The target is a bacterial type II toxin-antitoxin system MqsA family antitoxin.

Target sequence: MECVICKHGTTRSDFVTVTLERDNFIVILKQVPADICQNCGEYYLSESVTAEVLQKAEDAVNKGAEVEIIRYVA

Starting antibody Fv, with heavy (H:) and light (L:) chains each numbered sequentially: VH: EVKLQESGGGLVQPGGSLKLSCATSGFLFQFYPMYWVRQTPEKRLEWVAYIGQQGLVIYYPDTVKGRFTISRDNAKNTLYLQMSRLKSEDTAMYYCARYTEKYAIDYWGQGTTVTVSS VL: DIVLTQSPSSLSASLGDTITITCHASQNVDDKLSWYQQKPGNIPKLLIYKASSLHTGVPSRFSGSGSGTGFTLTISSLQPEDIATYYCQQDKTTHVTFGGGTKLEIK

Modelled complex:
């Protein structure tokens, strides 16, 4: 797939680790589906995956976590 | 609600410098490439800087290359534009803008005005 | 750089009309063409992406067509709130460019 970000490479589907830091908490999501450019190394999450990442992070914060490591596909 | 708010514009003499900031909220900033786009007094839209999500990709048009530097701080959800050696033709409203996989800018900030005059 | 030429530069039309605005690219941009609306005193707003796809919340009376070098924005059943300047933008290359704009007035 053509890279949307650098426009010079192709992307491949793979998995990334996402770290979300806010105020007093850190949420690390492992195995998040992403498109990774083979040329520039930038990665992109689809809109639906981004929404899921946000939801999982909010769930962790609502349970009182200060640091939590979550698999995207639990 | 997605919010993009630029600041740091003002009046500056030719040869001067300014640093623009764009505070973002309501979305996961670190997952979006960002643009700075300016609108001249003649209402033309011109791209001036582009940065990928992790800052691994940065592009500038020739008109500003070497004078402008885009950067981002993903932990602070903030985009920056350092402008140096400003010229009268840099006078414009400067927008930060969110880029998407749709090959388009889906959100524009409110803009900050930069005026370069003697 | 890829030059985008919009036609007309301005036009005046009546409520209820259907109008078309064209955007010509100096080189092939595939479908990487978007349209923006900027109402007087406001910021630009995305209407159409990838030549023909309607952005969320945009009324269906807006439509886009074309590929390669020739593109059209069509606005049917003109409404008072459609008074704006319309811009095309290509995103085929890393050096993105905008058209010069088309100012729409309603009689």
């Amino acid at each position: 797939m053509e890279c949307v970000i650098c426009k010079h490479g192709t992307t491949r589907s793979d998995f990334v680790t996402v770290t979300l830091e806010r105020d007093n908490f850190i949420v690390i999501l492992k195995q998040v589906p992403a498109d990774i450019c083979q040329n520039c190394g930038e990665y992109y999450l689809s809109e639906s995956v981004t929404a899921e990442v946000l939801q999982k992070a909010e769930d962790a914060v609502n349970k009182g976590a200060e640091v939590e490591i979550i698999r995207y596909v639990a | 609600e997605v919010k993009l708010q630029e600041s740091g514009g003002g009046l500056v003499q030719p040869g001067g410098s300014l640093k623009l900031s764009c505070a973002t909220s309501g979305f996961l900033f670190q997952f979006y490439p960002m643009y700075w786009v300016r609108q001249t007094p003649e209402k033309r839209l011109e791209w001036v800087a582009y940065i990928g999500q992790q800052g691994l990709v940065i592009y500038y048009p020739d008109t500003v290359k070497g004078r402008f530097t885009i950067s981002r701080d993903n932990a602070k959800n903030t985009l920056y534009l350092q402008m140096s050696r400003l010229k009268s033709e840099d006078t414009a409203m400067y927008y930060c803008a969110r880029y998407t996989e749709k090959y388009a800018i889906d959100y524009w900030g409110q803009g900050t005005t930069v005026t370069v005059s003697s | 750089d890829i030059v985008l030429t919009q036609s007309p530069s301005s036009l005046s039309a009546s409520l209820g009309d259907t109008i078309t605005i064209t955007c010509h690219a100096s080189q092939n941009v595939d479908d990487k063409l978007s349209w923006y609306q900027q109402k007087p005193g406001n910021i630009p707003k995305l209407l159409i992406y990838k030549a023909s796809s309607l952005h969320t919340g945009v009324p269906s009376r807006f439509s886009g067509s074309g590929s390669g070098t020739g593109f059209t924005l069509t606005i049917s059943s003109l409404q008072p709130e459609d008074i704006a300047t319309y811009y095309c933008q290509q995103d085929k290359t890393t050096h993105v460019t905008f058209g010069g704009g088309t100012k729409l007035e309603i009689k």

All structures and binding outcomes here are computed predictions, not measurements.

## Trial 1

What do H:Phe31→Lys in CDR-H1 and H:Gly52→Tyr and H:Gly55→Leu in CDR-H2 do to the parent, the best design so far? H:Phe31 rests on target Val18, Tyr43 and Leu45, H:Gly52 grazes Ile5 and Glu42, and the H:Gly55 backbone hydrogen-bonds to Glu42.

Result: The variant scores far below the parent, with no reliable pose. Charge on a hydrophobic patch and crowding at the glycines are both plausible causes.

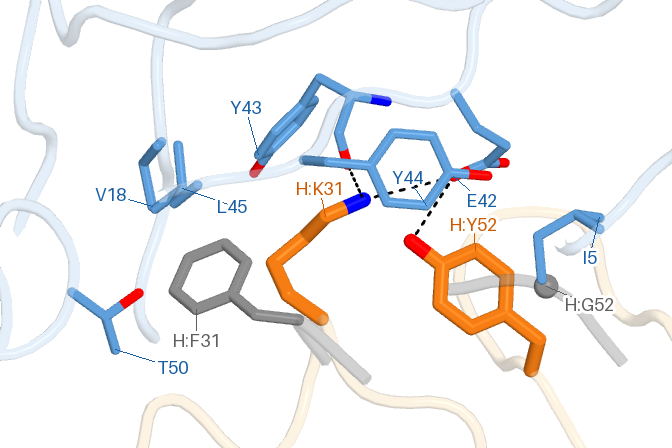
H:Phe31→Lys and H:Gly52→Tyr near target Ile5, Val18, Glu42 and Tyr43, with old side chains gray, new ones orange and target residues blue. Dashes in these pictures mark polar contacts in a single prediction; some don't hold up in repeat predictions, and the text doesn't count them.

## Trial 2

How does H:Leu56→Lys fare? This CDR-H2 leucine lies against target Gly41 and Glu42, and its backbone bonds to Glu42.

Result: Predicted binding is about the same, so the parent stays. Lysine keeps the Glu42 contacts and hydrogen-bonds to the Gly41 backbone, suggesting that this position need not be hydrophobic.

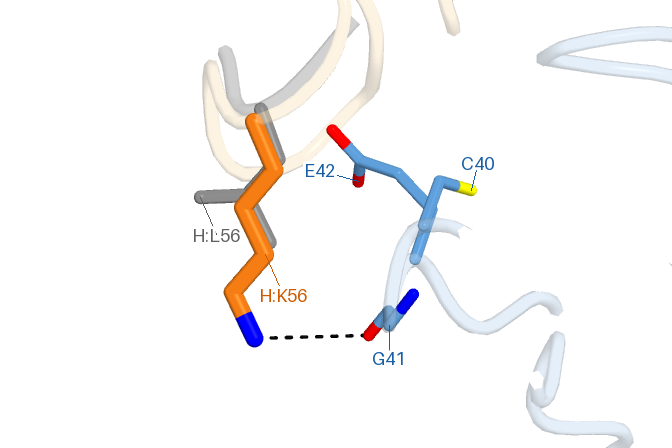
H:Leu56→Lys beside target Cys40, Gly41 and Glu42.

## Trial 3

What follows from H:Leu28→Phe, H:Gly52→Ser and H:Tyr103→Gly? In CDR-H1, H:Leu28 nestles among target Leu20, Thr50, Val53 and Leu54. H:Gly52 skims Ile5 and Glu42, while H:Tyr103 in CDR-H3 covers Val4.

Result: The combination underperforms in silico and cannot be placed with confidence. The larger residues may fit poorly, or the Val4 contact may be missed.

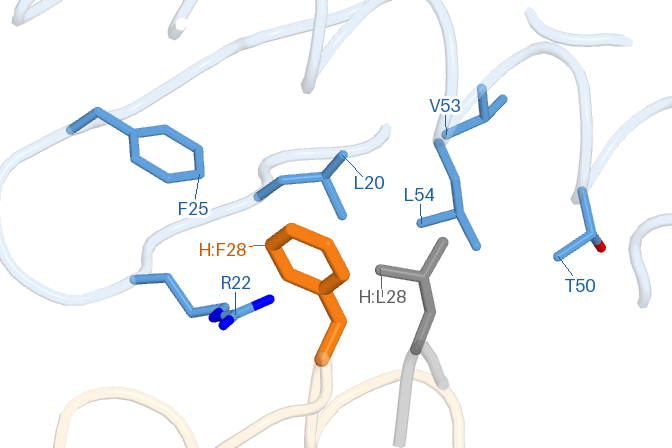
H:Leu28→Phe among target Leu20, Thr50, Val53 and Leu54.

## Trial 4

What if H:Gln53→Arg accompanies L:Asp91→Tyr? In CDR-H2, H:Gln53 touches target Ile5 and hydrogen-bonds with Glu42 and the Tyr43 backbone. In CDR-L3, L:Asp91 holds target Lys7 through a salt bridge and a backbone hydrogen bond.

Result: The calculation strongly disfavors the pair and settles on no dependable structure. Tyrosine cannot form the salt bridge, a likely cost, though the arginine may also contribute.

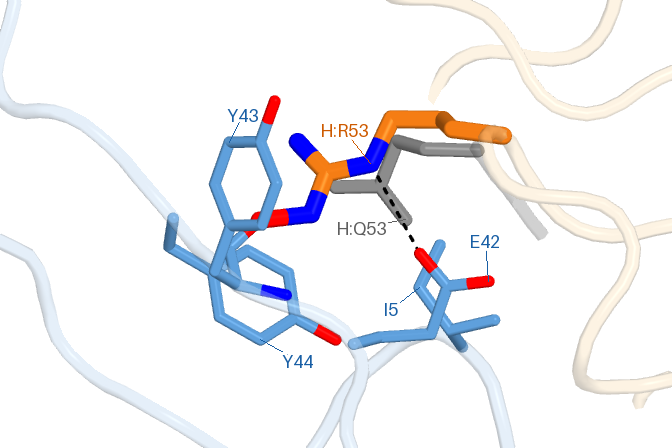
H:Gln53→Arg near target Ile5, Glu42, Tyr43 and Tyr44.

## Trial 5

How do H:Gly52→Ile, H:Val57→Ile and H:Tyr103→Phe compare with the parent? H:Gly52 brushes target Ile5 and Glu42, and H:Tyr103 meets Val4. H:Val57 in CDR-H2 sits against Ile5, Cys6 and Cys40, with its backbone bonded to Glu42.

Result: They are predicted to weaken binding, and the pose is uncertain. Replacing glycine with a branched residue is the least conservative substitution, making it a suspect, though an unproven one.

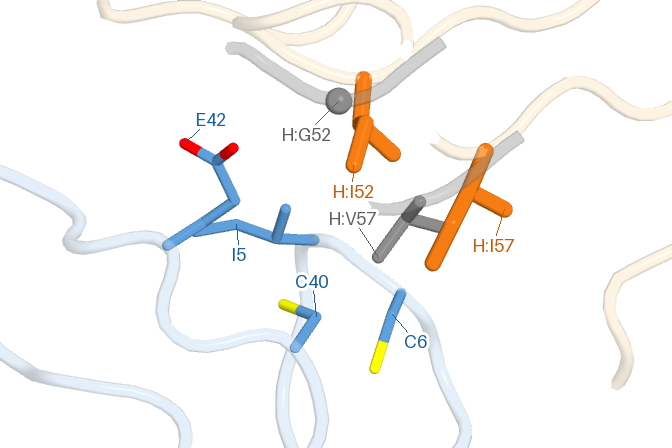
H:Val57→Ile and H:Gly52→Ile beside target Ile5, Cys6, Cys40 and Glu42.

## Trial 6

What is the effect of H:Gln30→Phe, H:Gly55→Asn and H:Val57→Arg? H:Gln30 in CDR-H1 hydrogen-bonds to the target Thr19 backbone and touches Leu20. The H:Gly55 and H:Val57 backbones bond to Glu42, and the valine also contacts Ile5, Cys6 and Cys40.

Result: This variant underperforms badly in silico, leaving no trustworthy pose. Phenylalanine lacks glutamine's hydrogen-bonding amide, and arginine may be too long and polar for the valine's site.

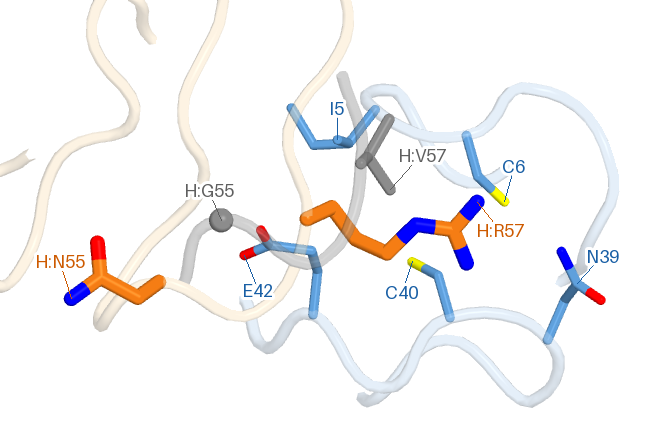
H:Val57→Arg and H:Gly55→Asn near target Ile5, Cys6, Cys40 and Glu42.

## Trial 7

What happens with H:Gln53→Lys, H:Tyr103→Thr and L:Asp91→His? The glutamine contacts target Ile5, Glu42 and Tyr43, the tyrosine leans on Val4, and the aspartate pairs with Lys7.

Result: The design scores below the parent, and its contacts are unresolved. As in trial 4, removing the negative charge facing Lys7 may hurt, but H:Gln53 becomes basic in both trials, so the causes remain entangled.

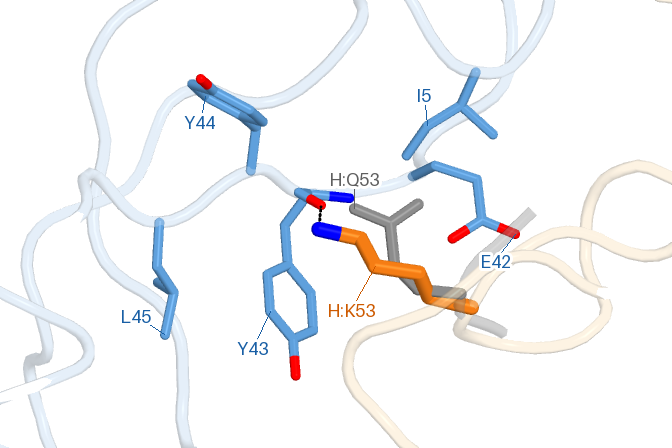
H:Gln53→Lys beside target Ile5, Glu42, Tyr43 and Tyr44.

## Trial 8

How does the interface respond to H:Tyr50→Lys and H:Tyr99→Arg? H:Tyr50 in CDR-H2 presses on target Ile5 and hydrogen-bonds to its backbone, while H:Tyr99 in CDR-H3 contacts Val4.

Result: The pair is disfavored by the calculation, with no convincing bound arrangement. Positive charges probably suit these hydrophobic target residues poorly, especially with Lys7 nearby.

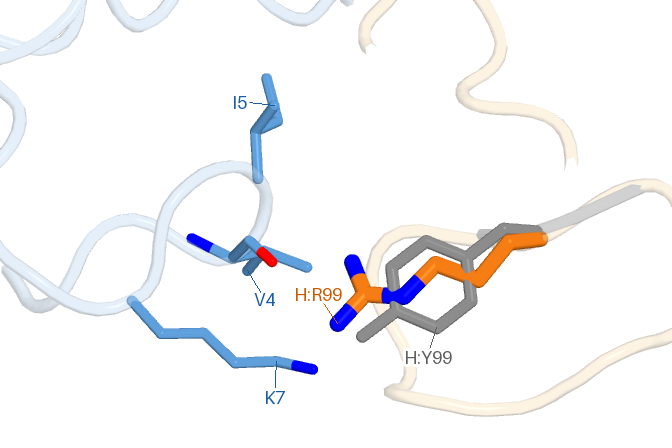
H:Tyr99→Arg, laid onto the parent's pose, near target Val4, Ile5 and Lys7.

## Trial 9

What comes of H:Tyr50→Gly with H:Gln53→Pro? Both old residues touch target Ile5. The tyrosine also hydrogen-bonds to its backbone, and the glutamine bonds with Glu42 and Tyr43.

Result: The pair outperforms the parent in silico and is carried forward. H:Gly50 makes no lasting contact, while H:Pro53 lies against target Glu42 and Tyr44. Elsewhere, H:Phe31 gains packing with Val16, H:Pro33 with Tyr44 and H:Tyr59 with Cys6, though H:Gln54 loses its packing with Glu42. Proline may stiffen the loop in a useful shape, but neither substitution is tested alone.

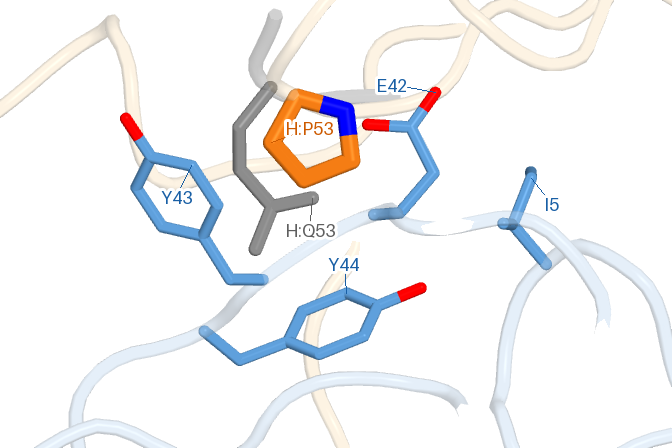
H:Gln53→Pro near target Ile5, Glu42, Tyr43 and Tyr44.

## Trial 10

Where do H:Gly55→Leu and L:Lys92→Arg leave the design? The glycine's backbone bonds to target Glu42, and the CDR-L3 lysine only just reaches target Lys7.

Result: It scores below the parent. H:Leu55 keeps the backbone bond and L:Arg92 forms a salt bridge with target Glu2. However, H:Lys102 loses its salt bridge to Glu47, H:Tyr103 a hydrogen bond to Glu2, and H:Phe31 its contact with Val16. These losses may outweigh the new charge pair.

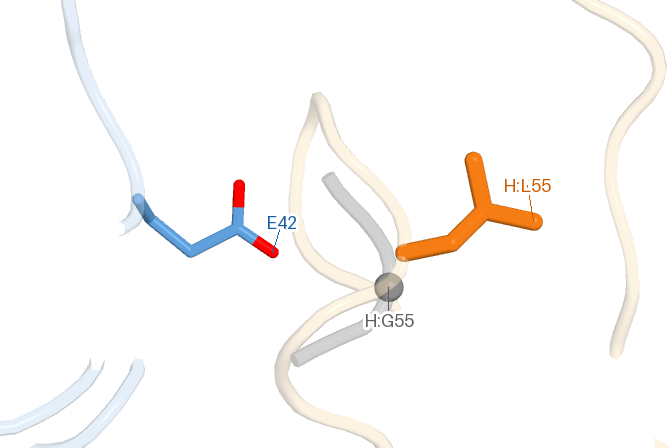
H:Gly55→Leu beside target Glu42.

## Trial 11

What about H:Tyr32→Gly, H:Tyr99→Arg and L:Thr93→Val? H:Tyr32 in CDR-H1 grazes target Thr50, H:Tyr99 rests on Val4, and L:Thr93 in CDR-L3 lightly contacts Lys7.

Result: Predicted binding weakens. H:Gly32 has no stable contact, the L:Val93 backbone bonds to target Lys7, and H:Pro33 shifts from Tyr44 to Ile5. H:Arg99 hydrogen-bonds to the Val4 backbone but brings positive charge close to Lys7, a possible repulsion that also fits trial 8.

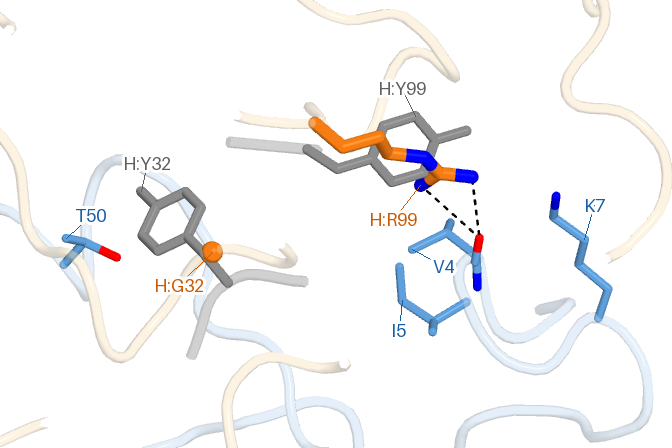
H:Tyr99→Arg and H:Tyr32→Gly with target Val4, Ile5, Lys7 and Thr50.

## Trial 12

How do H:Phe31→Leu, H:Gly50→Tyr and H:Glu101→Tyr fare together? H:Phe31 spans target Val16, Val18, Tyr43 and Leu45, and H:Gly50 has no regular partner. H:Glu101 in CDR-H3 sits near the similarly charged target Glu47.

Result: The calculation favors this set, which becomes the parent. H:Leu31 keeps Tyr43 and Leu45, the restored H:Tyr50 regains its Ile5 contacts, and H:Tyr101 settles against Val4 and Tyr44. Other contacts shift: H:Gln30 gains target Leu20, H:Pro53 gains Ile5 and L:Thr94 gains His8, while H:Leu28 leaves Thr50 and both H:Pro33 and H:Pro53 leave Tyr44. Exchanging charge repulsion for aromatic packing plausibly helps, although the credit cannot be divided.

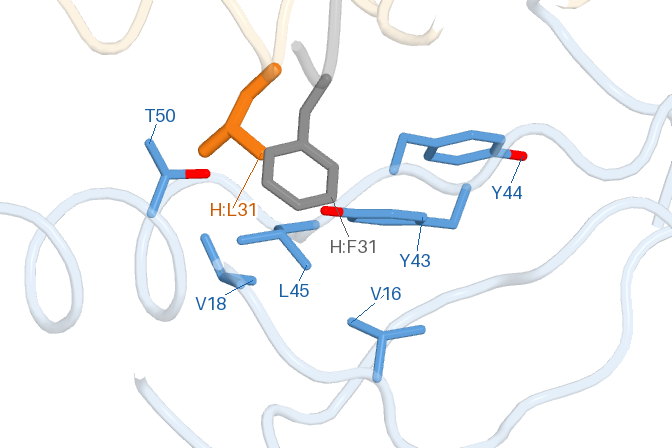
H:Phe31→Leu among target Val16, Val18, Tyr43 and Leu45.

## Trial 13

What do H:Leu31→Ser, H:Tyr50→Ile and H:Pro53→Phe bring? The leucine contacts target Tyr43 and Leu45, the tyrosine holds Ile5, and the proline meets Ile5 and Glu42.

Result: They are predicted to weaken binding greatly. H:Ser31 and H:Ile50 scarcely reach target Leu45 and Ile5, respectively. H:Phe53 engages Glu42 and Tyr43, but H:Gly55 loses its Glu42 bond and H:Leu56 its packing against Gly41 and Glu42. Despite some gains nearby, thinner hydrophobic contact and a disturbed CDR-H2 could explain the drop.

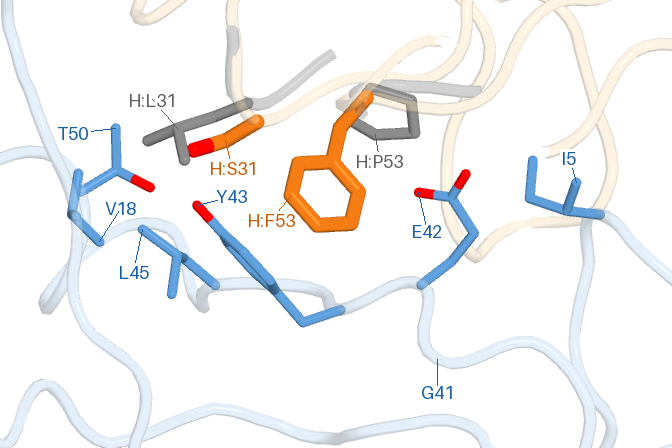
H:Pro53→Phe and H:Leu31→Ser near target Ile5, Glu42, Tyr43 and Leu45.

## Trial 14

What happens when H:Gly52→Arg joins H:Gly55→Asn? The first glycine skims target Ile5 and Glu42, and the second bonds to Glu42 through its backbone.

Result: The variant scores far below the parent and lacks a credible pose. Every variant replacing either glycine has underperformed, suggesting that the loop needs their small size or backbone freedom, though neither is changed alone.

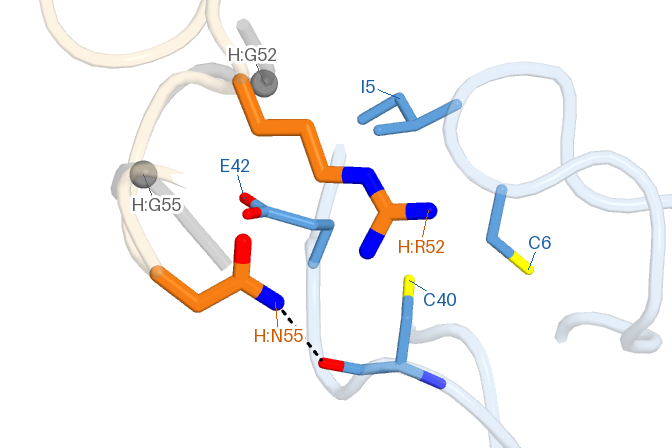
H:Gly52→Arg and H:Gly55→Asn beside target Ile5, Cys6, Cys40 and Glu42.

## Trial 15

What does L:Val96→Ile do at a CDR-L3 position with no persistent target contact?

Result: The calculation finds little difference, and the parent is kept. L:Ile96 just brushes target Lys7, while L:Thr94 loses contact with His8. The extra methyl group appears to offer little.

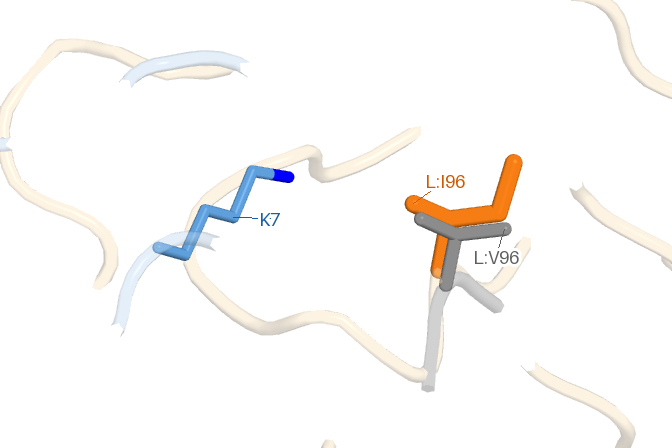
L:Val96→Ile near target Lys7.

## Trial 16

How does H:Leu56→Lys perform alongside H:Ala104→Lys? The leucine contacts target Gly41 and Glu42, whereas the CDR-H3 alanine has no consistent target partner.

Result: The pair scores about level with the parent and is not adopted. H:Lys56 retains the contacts and adds a bond to the Gly41 backbone, while H:Lys104 stays unengaged. H:Tyr103 gains contact with target Lys7 as L:Asp91 loses its salt bridge, so that bridge may be dispensable here.

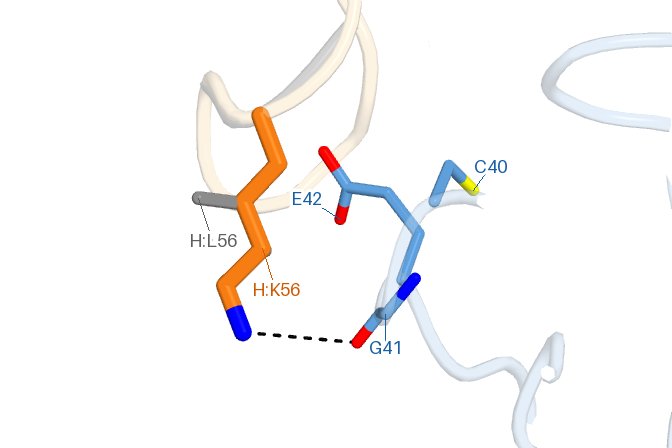
H:Leu56→Lys next to target Cys40, Gly41 and Glu42.

## Trial 17

What does H:Thr100→Ser do at a CDR-H3 position with no persistent target contact?

Result: It is predicted to strengthen binding and is kept. Serine makes no lasting contact either, so the contacts do not explain the gain. Removing threonine's branch might help the loop settle.

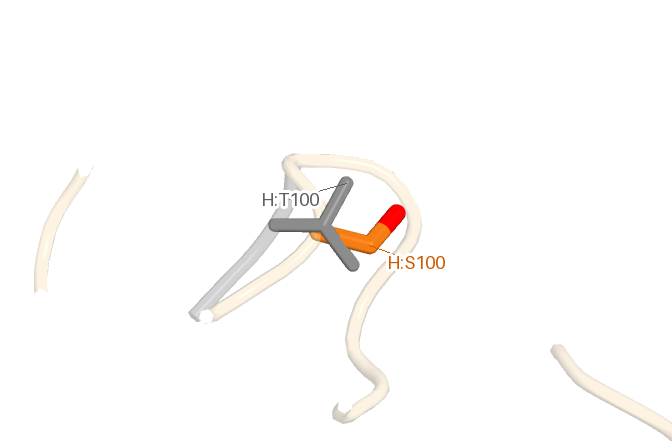
H:Thr100→Ser, with no target residue close enough to be drawn.

## What does this target want from a binder?

The best design comes from trial 17 and scores far above the start. It carries H:Phe31→Leu, H:Gln53→Pro, H:Thr100→Ser and H:Glu101→Tyr, with H:Tyr50 restored, and its interface is confidently predicted.

Final sequence: VH: EVKLQESGGGLVQPGGSLKLSCATSGFLFQLYPMYWVRQTPEKRLEWVAYIGPQGLVIYYPDTVKGRFTISRDNAKNTLYLQMSRLKSEDTAMYYCARYSYKYAIDYWGQGTTVTVSS VL: DIVLTQSPSSLSASLGDTITITCHASQNVDDKLSWYQQKPGNIPKLLIYKASSLHTGVPSRFSGSGSGTGFTLTISSLQPEDIATYYCQQDKTTHVTFGGGTKLEIK

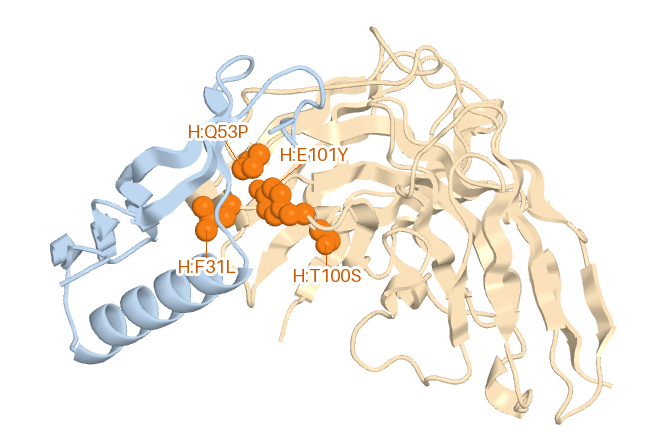
The final complex, with the target pale blue, the binder pale orange and side chains that differ from the start as orange spheres.

The predictions favor hydrophobic side chains in CDR-H1, with H:Leu28 on target Leu20, Val53 and Leu54, and H:Leu31 on Tyr43 and Leu45. They favor tyrosines around target Val4, Ile5 and Cys6, supplied by H:Tyr50, H:Tyr59, H:Tyr99, H:Tyr101 and H:Tyr103 alongside the compact H:Val57. H:Tyr101 also reaches Tyr44, while H:Tyr50 is absent from one improved design and seems less essential.

Target Glu42 is held by backbone hydrogen bonds from H:Gln54, H:Gly55 and H:Leu56. The favored loop has H:Gly52, H:Pro53 and H:Gly55, and tolerates lysine in place of H:Leu56. Polar contacts complete the modelled interface: H:Gln30 with target Thr19, framework H:Asn77 with Arg22, H:Lys102 with Glu47, and L:Asp91 and L:Thr93 with Lys7. H:Ser100 is the only improvement isolated to one substitution.

The predictions disfavor variants that replace H:Gly52 or H:Gly55, put large or basic residues in place of H:Pro53, make H:Leu31 polar, or bring positive charge against target Val4 and Ile5. Because these substitutions always come with others, each warning remains an inference.